The surface this nanobody covered was a mostly helical patch on a DUF2789 domain-containing protein from Pseudomonadota, where charged and polar side chains mingled with a few hydrophobic ones. All structures and binding effects described here were computed estimates, and only experiments could confirm them.

The target's sequence: MEPVDHDMCELFAQLGLPSEPDAVRDFIRRHRPLASGVQLHEASLWTPAQAALLRDALQQDSDWAGVVDRLNAALHP

The starting nanobody: QVQLQESGGGLVQPGGSLRLSCTASESISILIRIGWYRQISGKERELVARIRIRKDSTDYSDSVKGRFTITRDNTKNTVYLQMNSLKRGDTAVYYCNALDSSGNRLYYIWGQGTQVTVSS

Predicted structure:
């Protein structure tokens, strides 16, 4: 498991999830791996608001897009 | 769906150079972004460099900044990664990756990977 950085913790806070480093790491361990072919923002684990936040960040190539990419990689090892 | 094909990997001595190519099956100008990740053995994939197509800007990881350069040629639907001053720690499988929003679904697209080995 790669170390959890500050930007990842901030993404979790924006998603409304527990955002302390240990909580972030435990979330990723609990939900990895996403099923083959499932795009990050389409996973059933997200609420509609969470899915929209992730999708919009990627679609708009926002400042968050890089952190979202790292979350995708962590959930699709 | 856009397909990506990498080439240019191989064996090189420390301090040497390689140029990787990634050719897309369709125009790269319609992608949100395209670039390179690598997977060092025993580690997760990590960003190396990418071009943000719509923003016309580039990002580099700190570990390669100043040594690697990403460029594109829209007429050939190709992005290049020029890798200079290669180190043994650059040994990895290098993957081309893109984010495509054409149609009704946002997709991460991965190439098959090309091996780069830095060894004396």

Numbering runs sequentially along each chain, without an antibody scheme. Every edit was made to the binder, and each variant was built on the running best and compared with it.

Tyr107Pro, in CDR3, scored above the starting design and became the running best. Both side chains only grazed the target's Gln39. Nearby, the binder's Arg105 gained a backbone hydrogen bond to the target's His41, while its Leu106 and Tyr108 each lost a contact. Proline may have stiffened the loop, but this mixed exchange did not explain the gain.

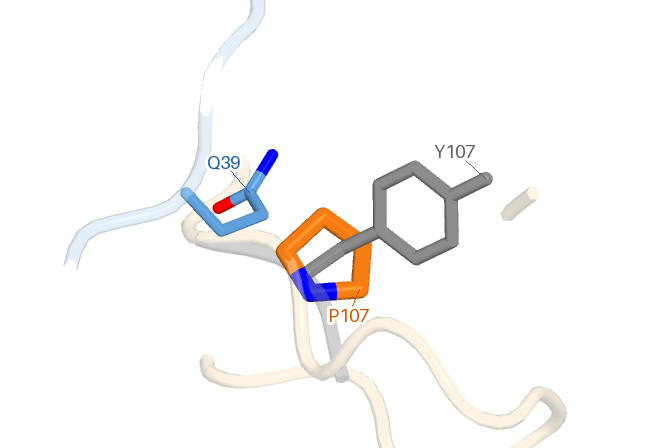
Tyr107Pro beside Gln39, with the old side chain gray, the new one orange and the target's residues blue. Only one of the repeated predictions is pictured each time, with dashes for its possible hydrogen bonds; a bond that most other predictions lack is treated as absent in the text.

Ile32Tyr, in CDR1, scored far below the running best. Isoleucine had rested against the target's Gln59 and Asp61, and with tyrosine no reliable binding pose was predicted. The larger ring may not have fitted there.

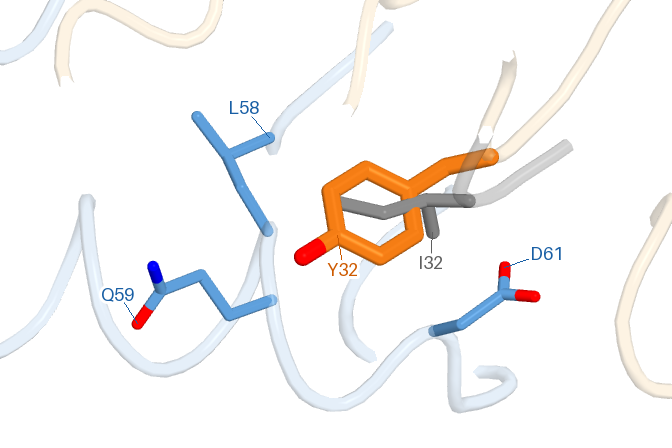
Ile32Tyr near the target's Leu58, Gln59 and Asp61.

Next door, Arg33Asp also fell far below. Arginine had formed salt bridges with the target's Asp61 and Asp69, and without it the modelled complex became uncertain. A negative charge facing two others was probably repelled.

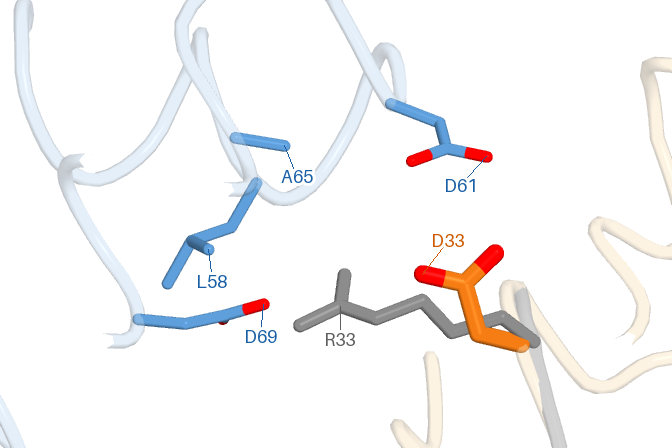
Arg33Asp laid onto the earlier design's pose, near the target's Asp61 and Asp69.

Arg54Tyr in CDR2 and Tyr108Phe in CDR3 together scored far below the running best, with no dependable pose. Arg54 had hydrogen-bonded to the backbone of the target's Gln59. Tyr108 had packed against the target's Leu58, Asp69 and Asn72 and hydrogen-bonded to Asp69, presumably through the hydroxyl that phenylalanine lacks. Either edit could have been responsible.

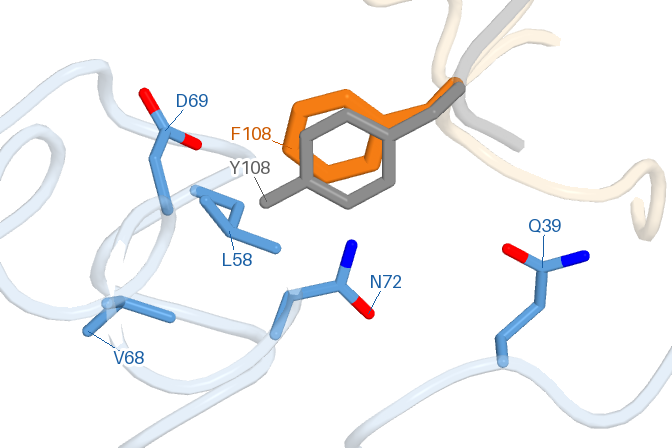
Tyr108Phe laid onto the earlier design's pose, near the target's Leu58, Asp69 and Asn72.

With Leu99Pro, in CDR3, the design landed far below. Leucine had made a hydrophobic contact with the target's Leu58, and the variant could not be placed with confidence. Proline may have both shortened the reach and bent the base of the loop.

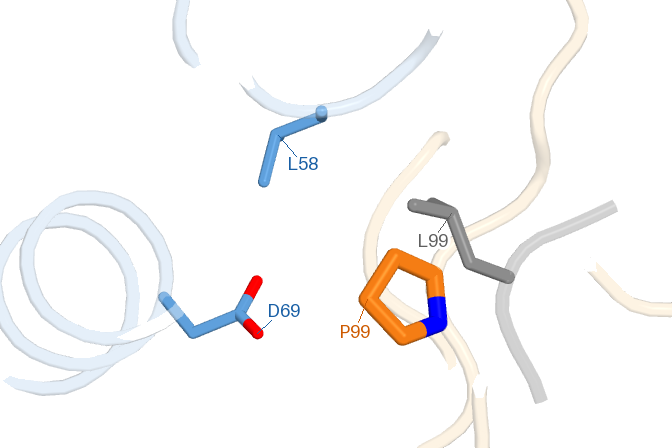
Leu99Pro near the target's Leu58 and Asp69.

Tyr108His scored far below the running best too, leaving the pose in doubt. Histidine is aromatic and can hydrogen-bond, but it is shorter and more polar. It probably could not both cover the target's Leu58 and reach Asp69 as tyrosine had.

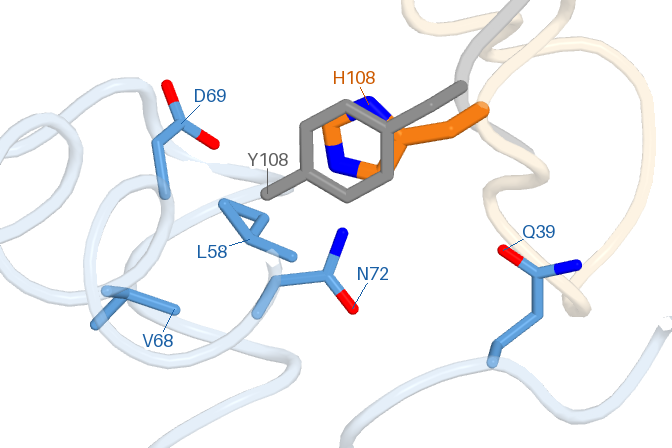
Tyr108His near the target's Gln39, Leu58, Asp69 and Asn72.

Arg33Lys with Pro107Val scored far above the running best, and both edits were carried forward. Lysine kept the salt bridges to the target's Asp61 and Asp69, while valine packed against Gln39, which proline had merely brushed. The binder's Leu106 regained its contact with the target's His41, and Tyr108 its backbone hydrogen bond to Gln39, though a few other contacts went. This variant alone could not divide the credit.

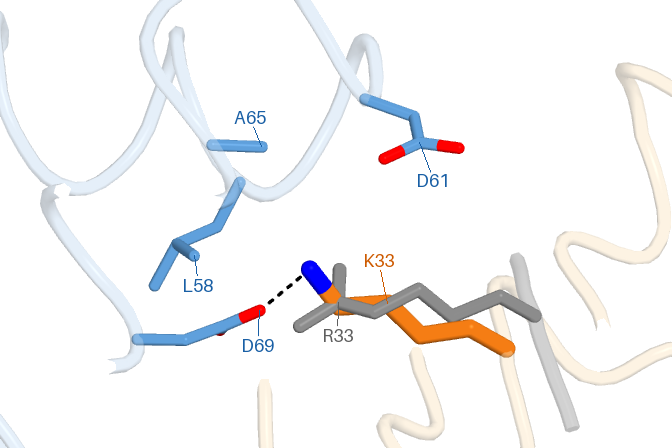
Arg33Lys near the target's Leu58, Asp61, Ala65 and Asp69.

Lys33Arg paired with Leu106Tyr came in far below the new running best. Both salt bridges at position 33 survived. Leu106, in CDR3, had packed against the target's His41, Arg55 and Leu58. Tyrosine traded the His41 packing for a backbone hydrogen bond and spread onto Gln59, which the binder's Ile32 stopped touching. The ring may have crowded the site, although either edit could have contributed.

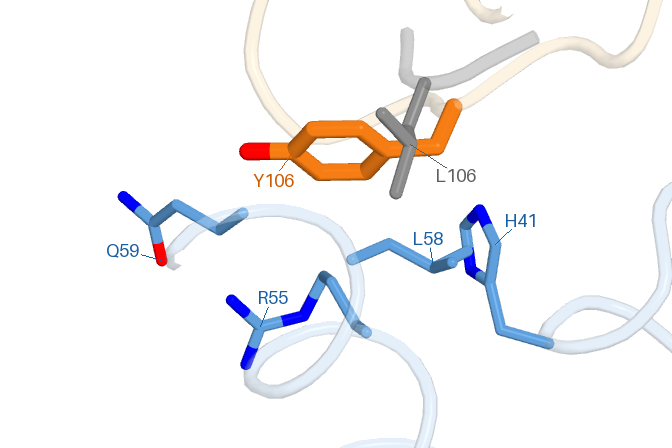
Leu106Tyr among the target's His41, Arg55, Leu58 and Gln59.

On its own, Lys33Arg scored below the running best. Arginine bridged the same two target aspartates, so the contacts offered no explanation; perhaps lysine's smaller charged tip fitted between them more easily. The result suggested that lysine had supplied part of the earlier gain, and that Leu106Tyr had deepened the preceding drop.

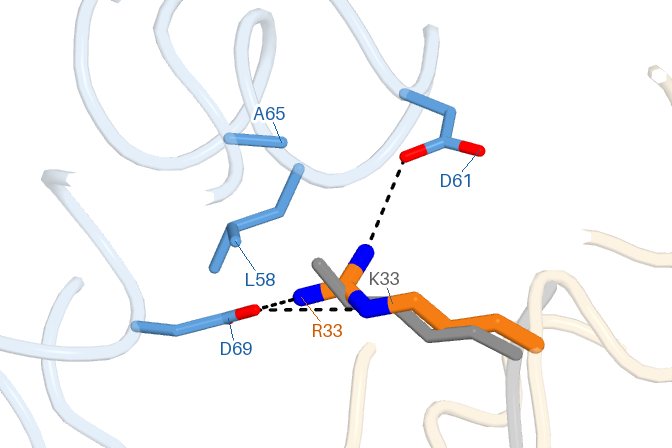
Lys33Arg near the target's Asp61 and Asp69.

Arg52Lys and Leu106Asn together fell far below, and no trustworthy pose emerged. Arg52, in CDR2, had held the target's Asp61 through packing, a salt bridge and a hydrogen bond to its backbone, a combination lysine might struggle to match. Asparagine, meanwhile, put a polar group where leucine had met the target's Leu58. The two effects could not be separated.

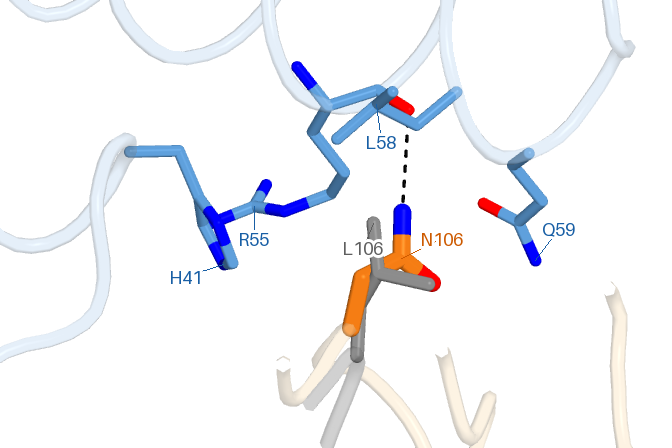
Leu106Asn near the target's His41, Arg55, Leu58 and Gln59.

Thr58Ile, in the binder's CDR2, scored about level with the running best and was not kept. Neither side chain made lasting contact with the target, which likely explained the indifference.

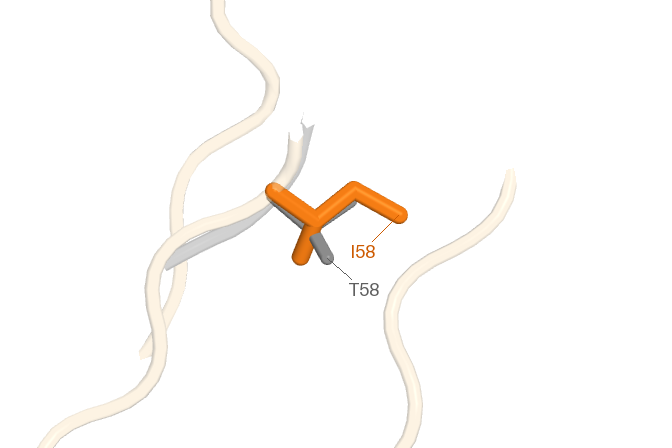
Thr58Ile, with no target residue close enough to be drawn.

Leu106Pro scored above the running best and took its place. Proline kept leucine's packing against the target's His41, Arg55 and Leu58 and added a backbone hydrogen bond to His41. The binder's Asn104 gained contact with the target's Gln59, while Arg105 lost a hydrogen bond to the backbone of Gly37. Tyrosine at 106 had also bonded to His41, so the advantage more likely lay in a compact ring that steadied the loop.

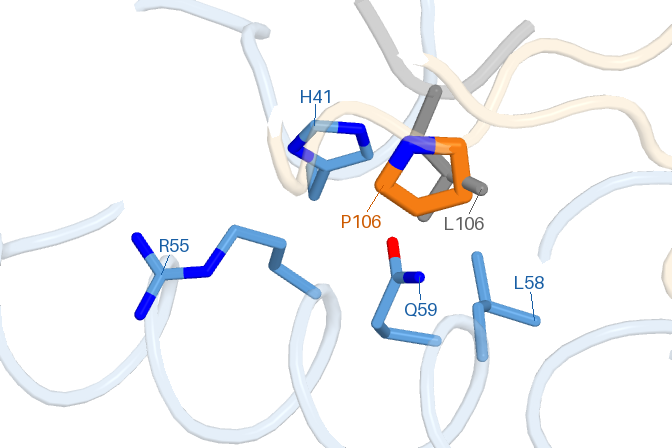
Leu106Pro among the target's His41, Arg55, Leu58 and Gln59.

Pro106Lys dropped the design far below the running best. Proline's packing and hydrogen bond gave way to an uncertain pose. A long, flexible, positive side chain was probably a poor match for a site lined by the target's Arg55 and Leu58.

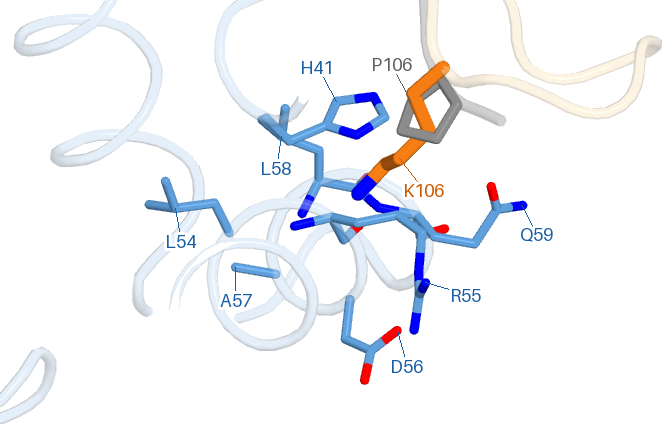
Pro106Lys laid onto the earlier design's pose, near the target's His41, Arg55 and Leu58.

Pro106Phe likewise scored far below. Phenylalanine touched proline's three partners plus the target's Gln59, but the backbone hydrogen bond to His41 disappeared. The binder's Ile32 left Gln59, and Arg52 lost its salt bridge and hydrogen bond to the target's Asp61. Despite a new contact between the binder's Trp110 and the target's Ala73, the bulky ring seemed to push the other loops out of place.

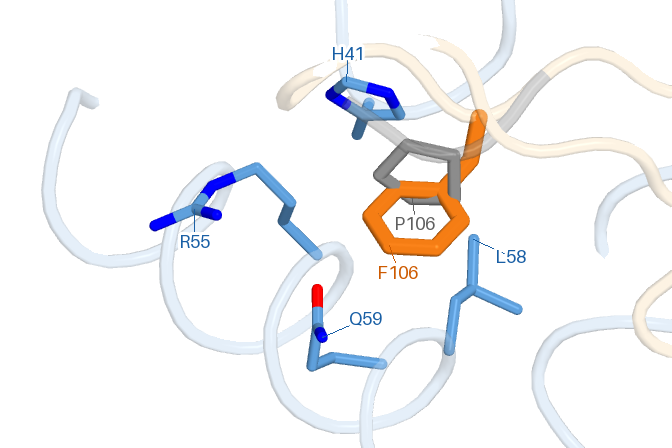
Pro106Phe among the target's His41, Arg55, Leu58 and Gln59.

For Tyr108Gln, the outcome was far below the running best. Tyrosine had packed against the target's Leu58, Asp69 and Asn72 and hydrogen-bonded to Gln39 and Asp69, whereas glutamine yielded no convincing pose. An amide can hydrogen-bond too, but it probably could not replace the broad, flat ring.

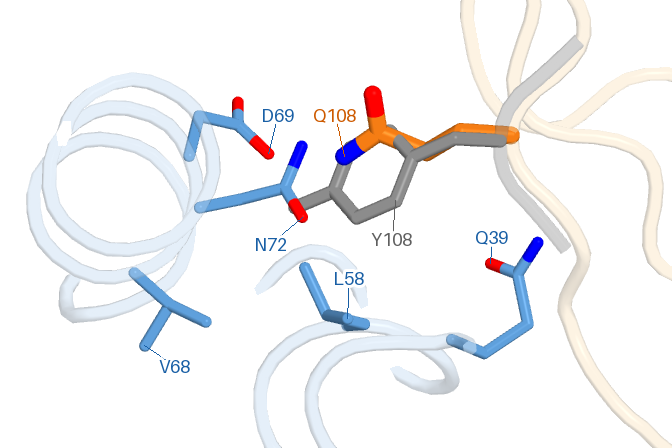
Tyr108Gln laid onto the earlier design's pose, near the target's Gln39, Leu58, Asp69 and Asn72.

Combining Lys33Arg with Pro106Phe scored far below the running best. The salt bridges at 33 held, but phenylalanine again lacked the hydrogen bond to the target's His41 and reached Gln59, which the binder's Ile32 and Asn104 both ceased to touch. Each edit had already lowered the predicted binding alone, and neither rescued the other.

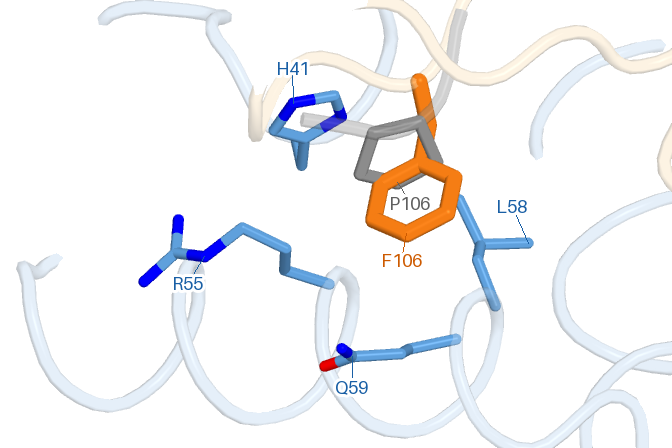
Pro106Phe, made together with Lys33Arg, near the target's His41, Arg55, Leu58 and Gln59.

The best design overall carried Arg33Lys, Leu106Pro and Tyr107Val, the last reached by way of proline. It scored far above the start, with a confidently predicted interface.

The final sequence: QVQLQESGGGLVQPGGSLRLSCTASESISILIKIGWYRQISGKERELVARIRIRKDSTDYSDSVKGRFTITRDNTKNTVYLQMNSLKRGDTAVYYCNALDSSGNRPVYIWGQGTQVTVSS

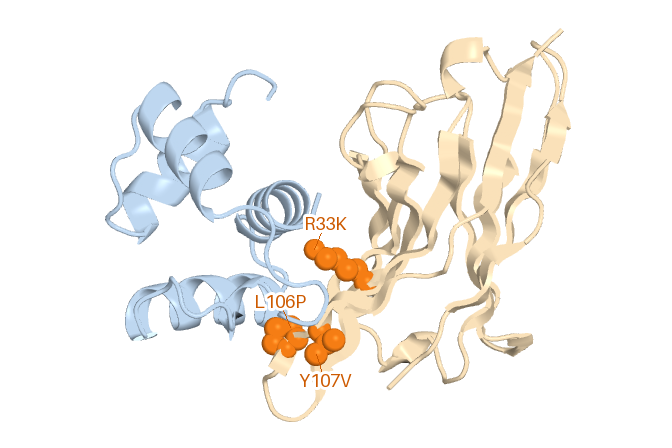
The whole final complex, with the target pale blue, the binder pale orange and the side chains that differ from the start as orange spheres.

The predictions favored a binder that met the target's acidic residues with positive charge: Lys33 bridging Asp61 and Asp69, Arg50 at Asp69, Arg52 at Asp61 and Arg105 at Glu42. Of these, only position 33 was varied alone, and there lysine was preferred to arginine. Around the target's Leu58, they favored leucine at binder position 99, a compact nonpolar residue at 106, ideally proline, and tyrosine at 108, offering both a ring and a hydroxyl. Isoleucine at 32 suited the target's Gln59 and Asp61, and valine at 107 lay against Gln39 in the best design. The choices predicted to weaken binding were a negative charge at 33, a bulky ring at 32 or 106, lysine at 106, proline at 99, and histidine or glutamine at 108.